Side-chain changes in an antibody Fv modelled against MutS

The target is the DNA mismatch repair protein MutS from an Erysipelotrichaceae bacterium, possibly a single domain of it.

Target sequence: MIETIDLHQLTRKEAEFVLNFRINAMPSSVREIVVIHGYHNGIKLRGYVRNVYAHPRVIQKIASTNPGETIFQLKK

Starting heavy (HC) and light (LC) variable domains, each numbered sequentially: VH: EVQLQQSGAELVRAGSSVKMSCKASGYTFTDYRMNWVKQRPGQGLEWIGYIHTDDGDTKYNEKFKGKTTLTVDKSSSTAYMQLRSLTSEDSAVYFCARLVVFPDGMALDYWGQGTTLTVSS VL: DIQMTQTTSSLSASLGDRVTISCRASQDVNKRLNWYQQKPDGTVKLLIYYASNLYSGVPSRFSGSGSGTDYSLTISNLEQEDIATYFCQQTRSLPWTFGGGTKLEIK

Modelled complex:
């Protein structure tokens, strides 16, 4: 099951809050998240999502063919 | 309880500048962006811009860029909006409003009472 | 810019009625859509965020629905205190924009 989290217009602090809240609430059937962060106006947010953010349930991050997105793969 | 108390009505001449205030209480001022909204009679609501109350960073509606300057004083929990080169088109009620970020959206959850600006020629 | 249209500028209804106020976006706002109530004295309150989430303290007779470009606010069991103007707002992209408002009067 795939979910989408849209971080447009958020600061890093707000994005961390949203990511933690949403992932903590996701049922075990959700195995993949499309994280929308942008790339031109969201370069700092993209770097945070790809290189800094951590959550115990996220086991892999994959750069999407869309440069404004990153894929999180989740464990059960 | 959250309150946003705005400064009183202003009557000013065209060509001048005005600075109005929005004093916040009942919450941690630096945790929420402050927004400003214009309401002309019969013309609805226009978003002017917001300011990050922690570092002073701003975003403006392009329509108001050059007309407006948003600032904050963290020590008094007060946001300010300055309007310059006033014309009759600037006569309106101006609201400050707090931005809240929810896990699945964002909204203006508390609004000030509004400041009425009248620009006379 | 995303334009928000509320085609009904004013509406008259009776106490106890159910009314629906429509809001259309010029492009998909992906449920980043809020509803506000402005009382006759000018005070503004948040009612609904994210298209359908009831803000804390708002009576349950208010509800929101919609997706994509088409959204609505429904008020059931109208009360005298519901005399107000209702505005939708999108937060999908800057600049954030409001609908023109729908003024509700009770006969």
């Amino acid at each position: 099951m795939i979910e989408t989290i849209d971080l447009h217009q958020l600061t890093r602090k707000e994005a961390e809050f949203v990511l933690n809240f949403r992932i903590n609430a996701m049922p075990s059937s959700v195995r993949e998240i499309v994280v929308i962060h942008g790339y031109h106006n969201g370069i700092k947010l993209r770097g945070y999502v790809r290189n800094v953010y951590a959550h115990p349930r996220v086991i892999q991050k994959i750069a999407s063919t869309n440069p404004g997105e990153t894929i999180f793969q989740l464990k059960k | 309880e959250v309150q946003l108390q705005q400064s009183g009505a202003e009557l000013v001449r065209a060509g001048s500048s005005v600075k109005m205030s929005c004093k916040a209480s009942g919450y941690t001022f630096t945790d929420y962006r402050m927004n400003w909204v214009k309401q002309r009679p019969g013309q609805g609501l226009e978003w002017i811009g917001y300011i990050h109350t922690d570092d002073g960073d701003t975003k403006y509606n392009e329509k108001f860029k050059g007309k407006t300057t948003l600032t904050v004083d963290k020590s008094s929990s007060t946001a300010y909006m300055q309007l310059r080169s006033l014309t009759s088109e600037d006569s309106a009620v101006y609201f400050c409003a707090r931005l809240v970020v929810f896990p699945d959206g964002m909204a203006l959850d508390y609004w000030g009472q509004g400041t009425t600006l009248t620009v006379s020629s | 810019d995303i334009q928000m249209t509320q085609t009904t500028s004013s509406l008259s209804a009776s106490l106890g009625d159910r009314v629906t106020i429509s809001c259309r976006a010029s492009q998909d706002v992906n449920k980043r859509l809020n509803w506000y109530q402005q009382k006759p004295d000018g005070t503004v309150k948040l009612l609904i965020y994210y298209a359908s989430n009831l803000y804390s303290g708002v009576p349950s007779r208010f509800s929101g629905s919609g997706s994509g470009t088409d959204y609505s606010l429904t008020i059931s069991n109208l009360e005298q205190e519901d005399i107000a103007t209702y505005f939708c707002q999108q937060t999908r992209s800057l600049p954030w924009t409001f609908g023109g408002g729908t003024k509700l009067e009770i006969k």

All structures and effects on binding described here are computed by a model, not measured in the laboratory.

The first variant, HC Y32H+V100Q, replaces Tyr32 in CDR-H1 and Val100 in CDR-H3, neither of which has a steady contact with the target. It is superior to the starting design by the score and becomes the working design. The new residues make no steady contact either, but HC Met106 now packs against target Gln9, so the benefit may be indirect, through loop conformation.

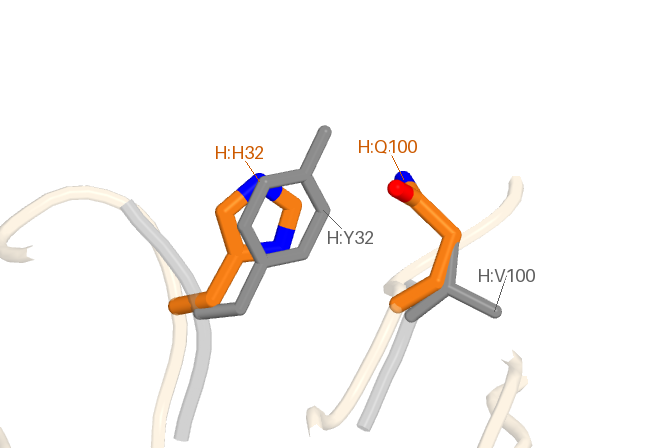
HC Y32H+V100Q, with old side chains gray and new ones orange; target residues, blue in other close-ups, are too distant to be drawn. In every panel, a dashed line is a polar contact in that particular model; the description keeps to bonds found in a majority of the models.

HC D31W+LC T91Y alters Asp31, which forms a salt bridge with target Lys13, and Thr91 in CDR-L3, whose backbone hydrogen-bonds to target Gln9. The pair is predicted to weaken binding greatly and is dropped. Tyr91 keeps the backbone bond, but Trp31 only grazes Lys13, and LC Arg92 loses its salt bridge to target Asp6. The loss of charge pairing is a plausible cause.

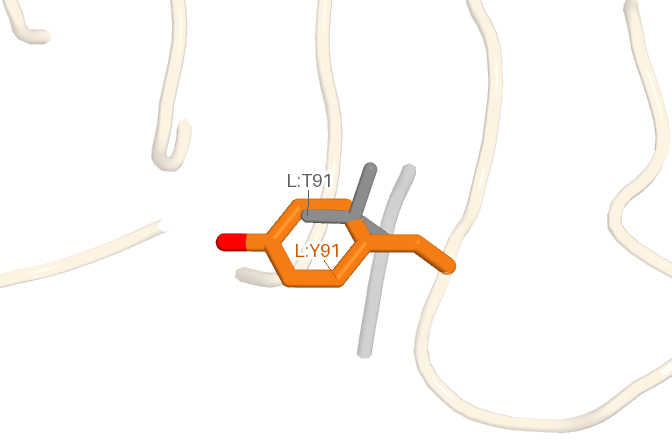
LC T91Y, with no target residue near enough to be drawn.

HC Arg33 hydrogen-bonds to the backbone of target Gln9 and forms a salt bridge with target Glu14, while LC Trp96 packs on Gln9 and hydrogen-bonds to it. Replacing both, in HC R33A+LC W96F, gives a variant far inferior by the score. The model cannot place it with confidence, probably because neither alanine nor phenylalanine has a side chain able to supply these polar bonds.

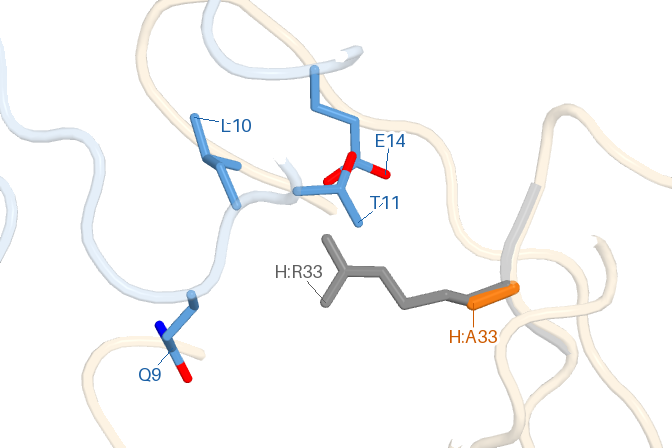
HC R33A laid onto the working design's pose, with target Gln9, Leu10, Thr11 and Glu14.

In HC F102P+LC T91G, the residues replaced are Phe102, which brushes target Phe17 and Val18, and Thr91, with its backbone bond to target Gln9. Predicted binding weakens sharply, and no reliable pose emerges. Proline restricts a backbone and glycine loosens it, so either could distort its CDR3 loop.

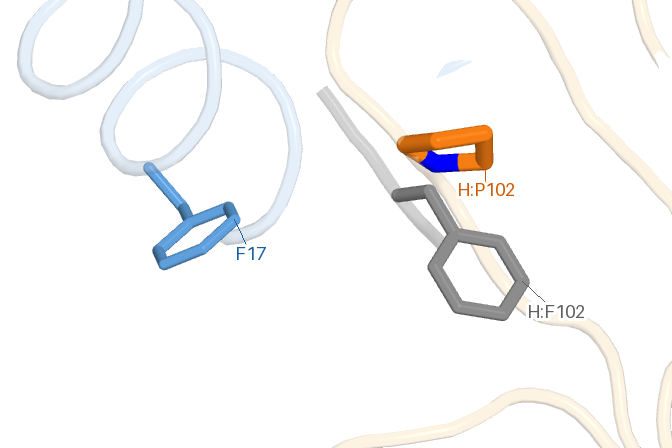
HC F102P beside target Phe17.

The single change HC H52V concerns a CDR-H2 histidine in marginal contact with target Thr11. It is predicted to strengthen binding and joins the working design. Val52 packs against Thr11, as HC Arg33 now does too, although HC Met106 no longer packs on target Gln9. A compact, nonpolar side chain seems to fit against the threonine better than the imidazole ring.

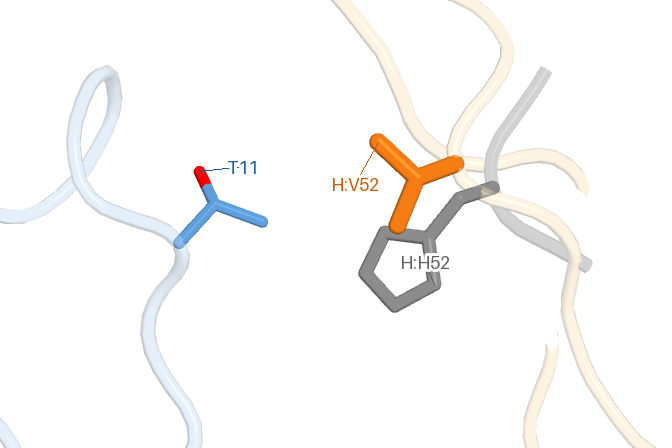
HC H52V beside target Thr11.

LC S93T+L94F exchanges neighbouring CDR-L3 residues that both touch target Gln9 only lightly. The score is essentially unchanged, and the variant is not kept. Phe94 packs on Gln9 and bonds to it through the backbone, while Thr93 stays peripheral. LC Arg92 loses its own backbone bond to Gln9, so gain and loss may cancel.

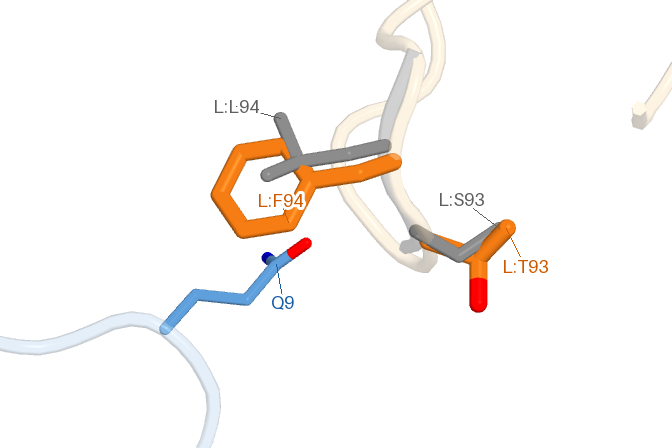
LC S93T+L94F beside target Gln9.

HC L99R+P103V changes two CDR-H3 residues: Leu99, which just reaches target Glu14, and Pro103, which packs against Phe17 and Phe21 on a target helix. By the score this variant is markedly inferior, and its placement is uncertain. Proline may both shape the loop and suit the aromatic surface, but the arginine could also be disruptive, despite the acidic residue nearby.

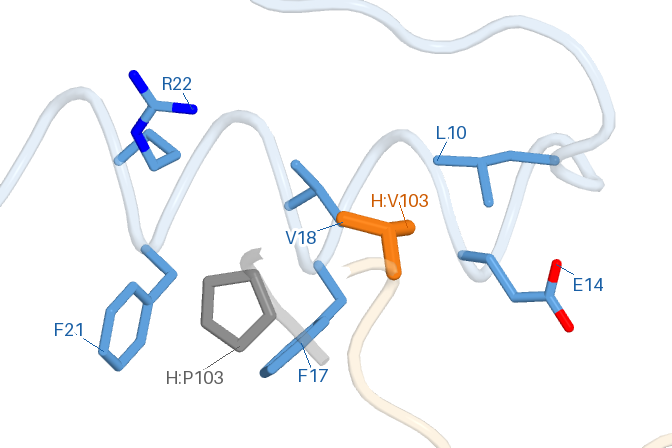
HC P103V laid onto the working design's pose, with target residues including Glu14, Phe17 and Phe21.

HC T30W+F102V replaces Thr30, whose backbone hydrogen-bonds to target Lys13, and Phe102, at the edge of target Phe17 and Val18. A large weakening of binding is predicted. Trp30 loses the bond and merely skims Lys13, and Val102 retains only a faint contact with Val18. These small differences do not readily explain so large an effect.

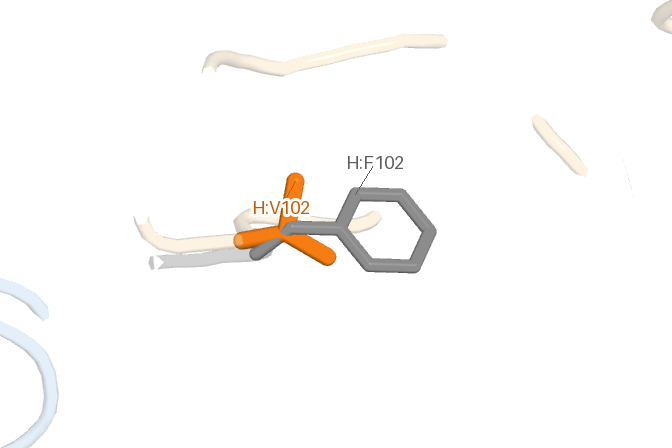
HC F102V, with no target residue within drawing range.

With LC L94E, a leucine that grazes target Gln9 becomes an acid. Predicted binding stays about level, and the working design stands. Glu94 bonds to Gln9 through its backbone, as Phe94 does, which suggests that the side chain here matters little.

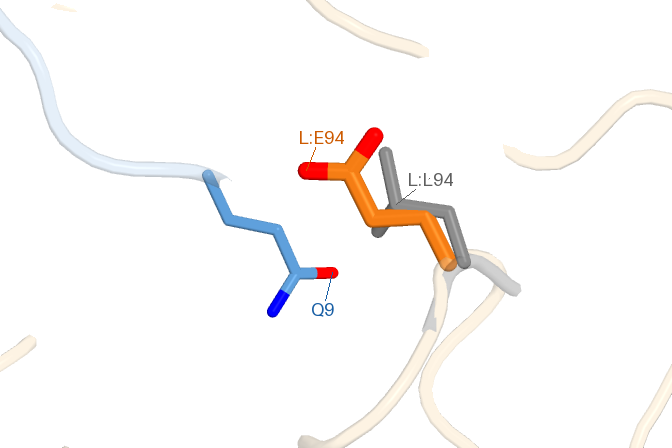
LC L94E beside target Gln9.

HC T30D+LC W96S involves Thr30, backbone-bonded to target Lys13, and Trp96, which packs on and bonds to target Gln9. The result is inferior by the score and is set aside. Asp30 scarcely touches Lys13 despite their opposite charges, and Ser96 has no steady target contact. Serine is probably too short to stand in for the indole, though either change may contribute.

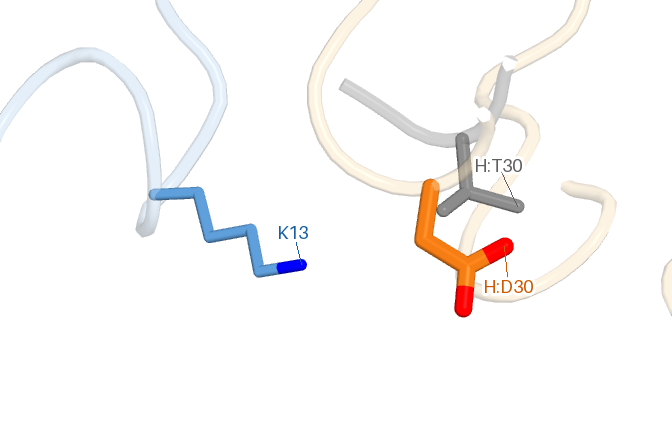
HC T30D beside target Lys13.

HC R33L+V52T alters both residues that pack on target Thr11, with Arg33 also holding target Gln9 and Glu14. This combination is predicted to weaken binding severely, and the model finds no convincing pose. Leucine offers bulk without charge or hydrogen bonding, and threonine makes position 52 more polar; either could be costly.

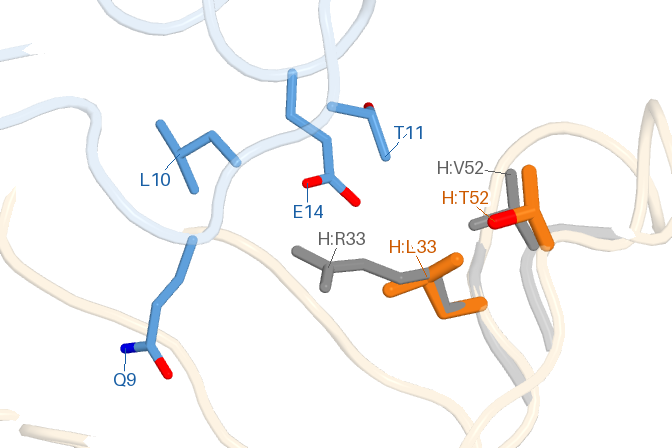
HC R33L+V52T laid onto the working design's pose, with target Gln9, Leu10, Thr11 and Glu14.

In HC T30Q+V101I, Thr30 begins with its backbone bond to target Lys13, and Val101 with packing against target Leu10 and Glu14. The variant is neither superior nor inferior by the score and is not adopted. Ile101 keeps that packing and extends to target Phe17, but HC Pro103 loses its packing on Phe17 and HC Arg33 its packing on target Thr11. Gln30 only brushes Lys13. The larger isoleucine appears to redistribute contact rather than add it.

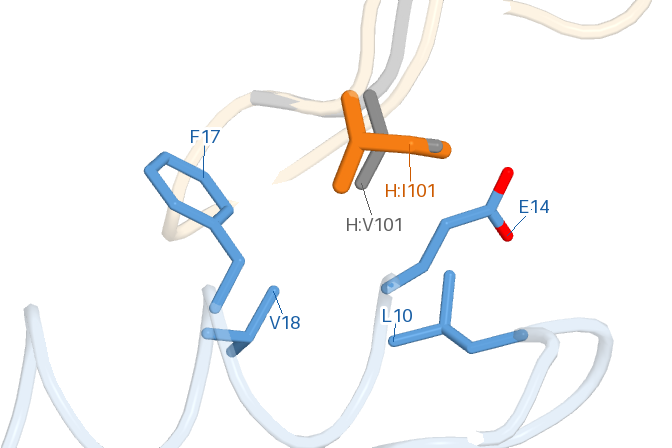
HC V101I with target Leu10, Glu14, Phe17 and Val18.

HC R33Y+V52T returns to the arginine that engages target Gln9, Thr11 and Glu14, and the valine against Thr11. It proves far inferior by the score, without a dependable pose. Tyrosine can donate a hydrogen bond but cannot form the salt bridge, a likely liability, although Thr52 again confounds the comparison.

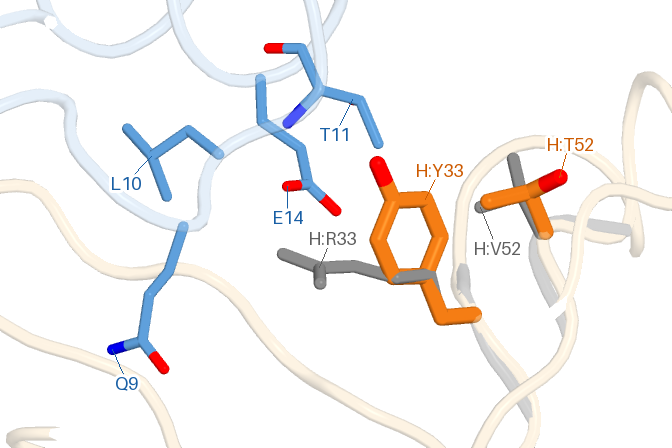
HC R33Y+V52T laid onto the working design's pose, with target Gln9, Leu10, Thr11 and Glu14.

HC R33Y+LC R32Y replaces the same HC arginine together with the CDR-L1 arginine that forms a salt bridge with target Asp6. Binding is predicted to weaken drastically, and the complex cannot be confidently modelled. Val52 is intact here, which points toward a need for positive charge opposite target Glu14, Asp6 or both.

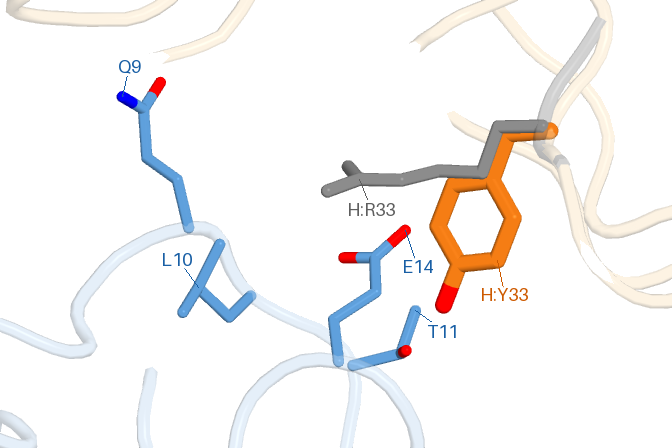
HC R33Y laid onto the working design's pose, with target Gln9, Leu10, Thr11 and Glu14.

HC D104Y+LC N30K changes Asp104 in CDR-H3, which forms a salt bridge with target Arg22, and Asn30 in CDR-L1, which has no steady target contact. The variant is superior by the score and becomes the working design. Tyr104 both hydrogen-bonds to Arg22 and packs against it, and LC Leu94 gains a backbone bond to target Gln9. An aromatic ring against an arginine may be worth more than an exposed salt bridge, but Lys30, though it makes no steady contact, could share the credit.

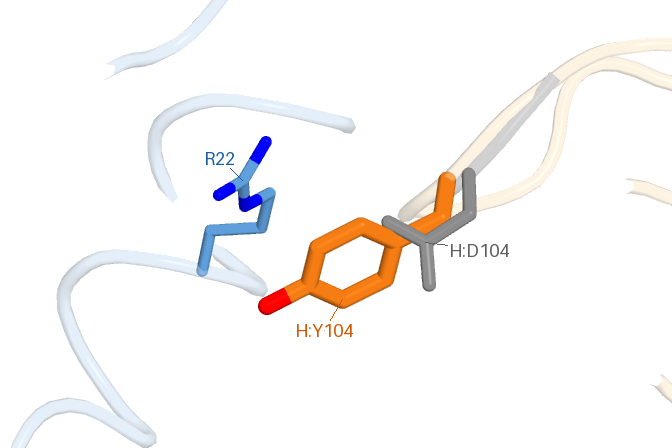
HC D104Y beside target Arg22.

This variant, carrying HC Y32H+H52V+V100Q+D104Y and LC N30K, is the best overall. It is far superior to the starting design by the score, and its interface is predicted with confidence.

Final design: VH: EVQLQQSGAELVRAGSSVKMSCKASGYTFTDHRMNWVKQRPGQGLEWIGYIVTDDGDTKYNEKFKGKTTLTVDKSSSTAYMQLRSLTSEDSAVYFCARLQVFPYGMALDYWGQGTTLTVSS VL: DIQMTQTTSSLSASLGDRVTISCRASQDVKKRLNWYQQKPDGTVKLLIYYASNLYSGVPSRFSGSGSGTDYSLTISNLEQEDIATYFCQQTRSLPWTFGGGTKLEIK

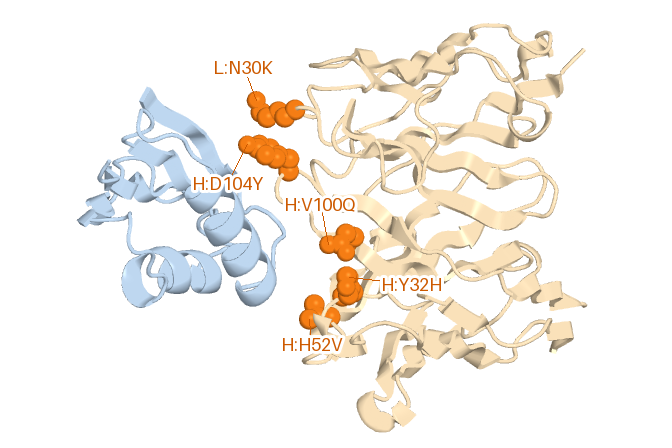
The final complex, with the target pale blue, the binder pale orange and side chains that differ from the start as orange spheres.

The predictions favor a binder that meets the target's charges and surrounds its Gln9. Arginine at HC 33 and LC 32 pairs with target Glu14 and Asp6, and aspartate at HC 31 with target Lys13. Gln9 is held by HC Arg33, the LC Trp96 indole and the backbone of LC 91 and 94. Compact nonpolar residues suit the neighbouring surface: HC Val52 on target Thr11, Val101 on Leu10 and Glu14, and Pro103 on Phe17 and Phe21. Opposite target Arg22, the favored design has tyrosine at HC 104.

The predictions argue most consistently against removing HC Arg33, and also against replacing HC Phe102 or LC Trp96, though each is only ever changed alongside another residue. Extra bulk at HC 101 or LC 94 brings no predicted gain in the variants tried. Of the retained changes, only HC H52V is shown to improve the prediction on its own.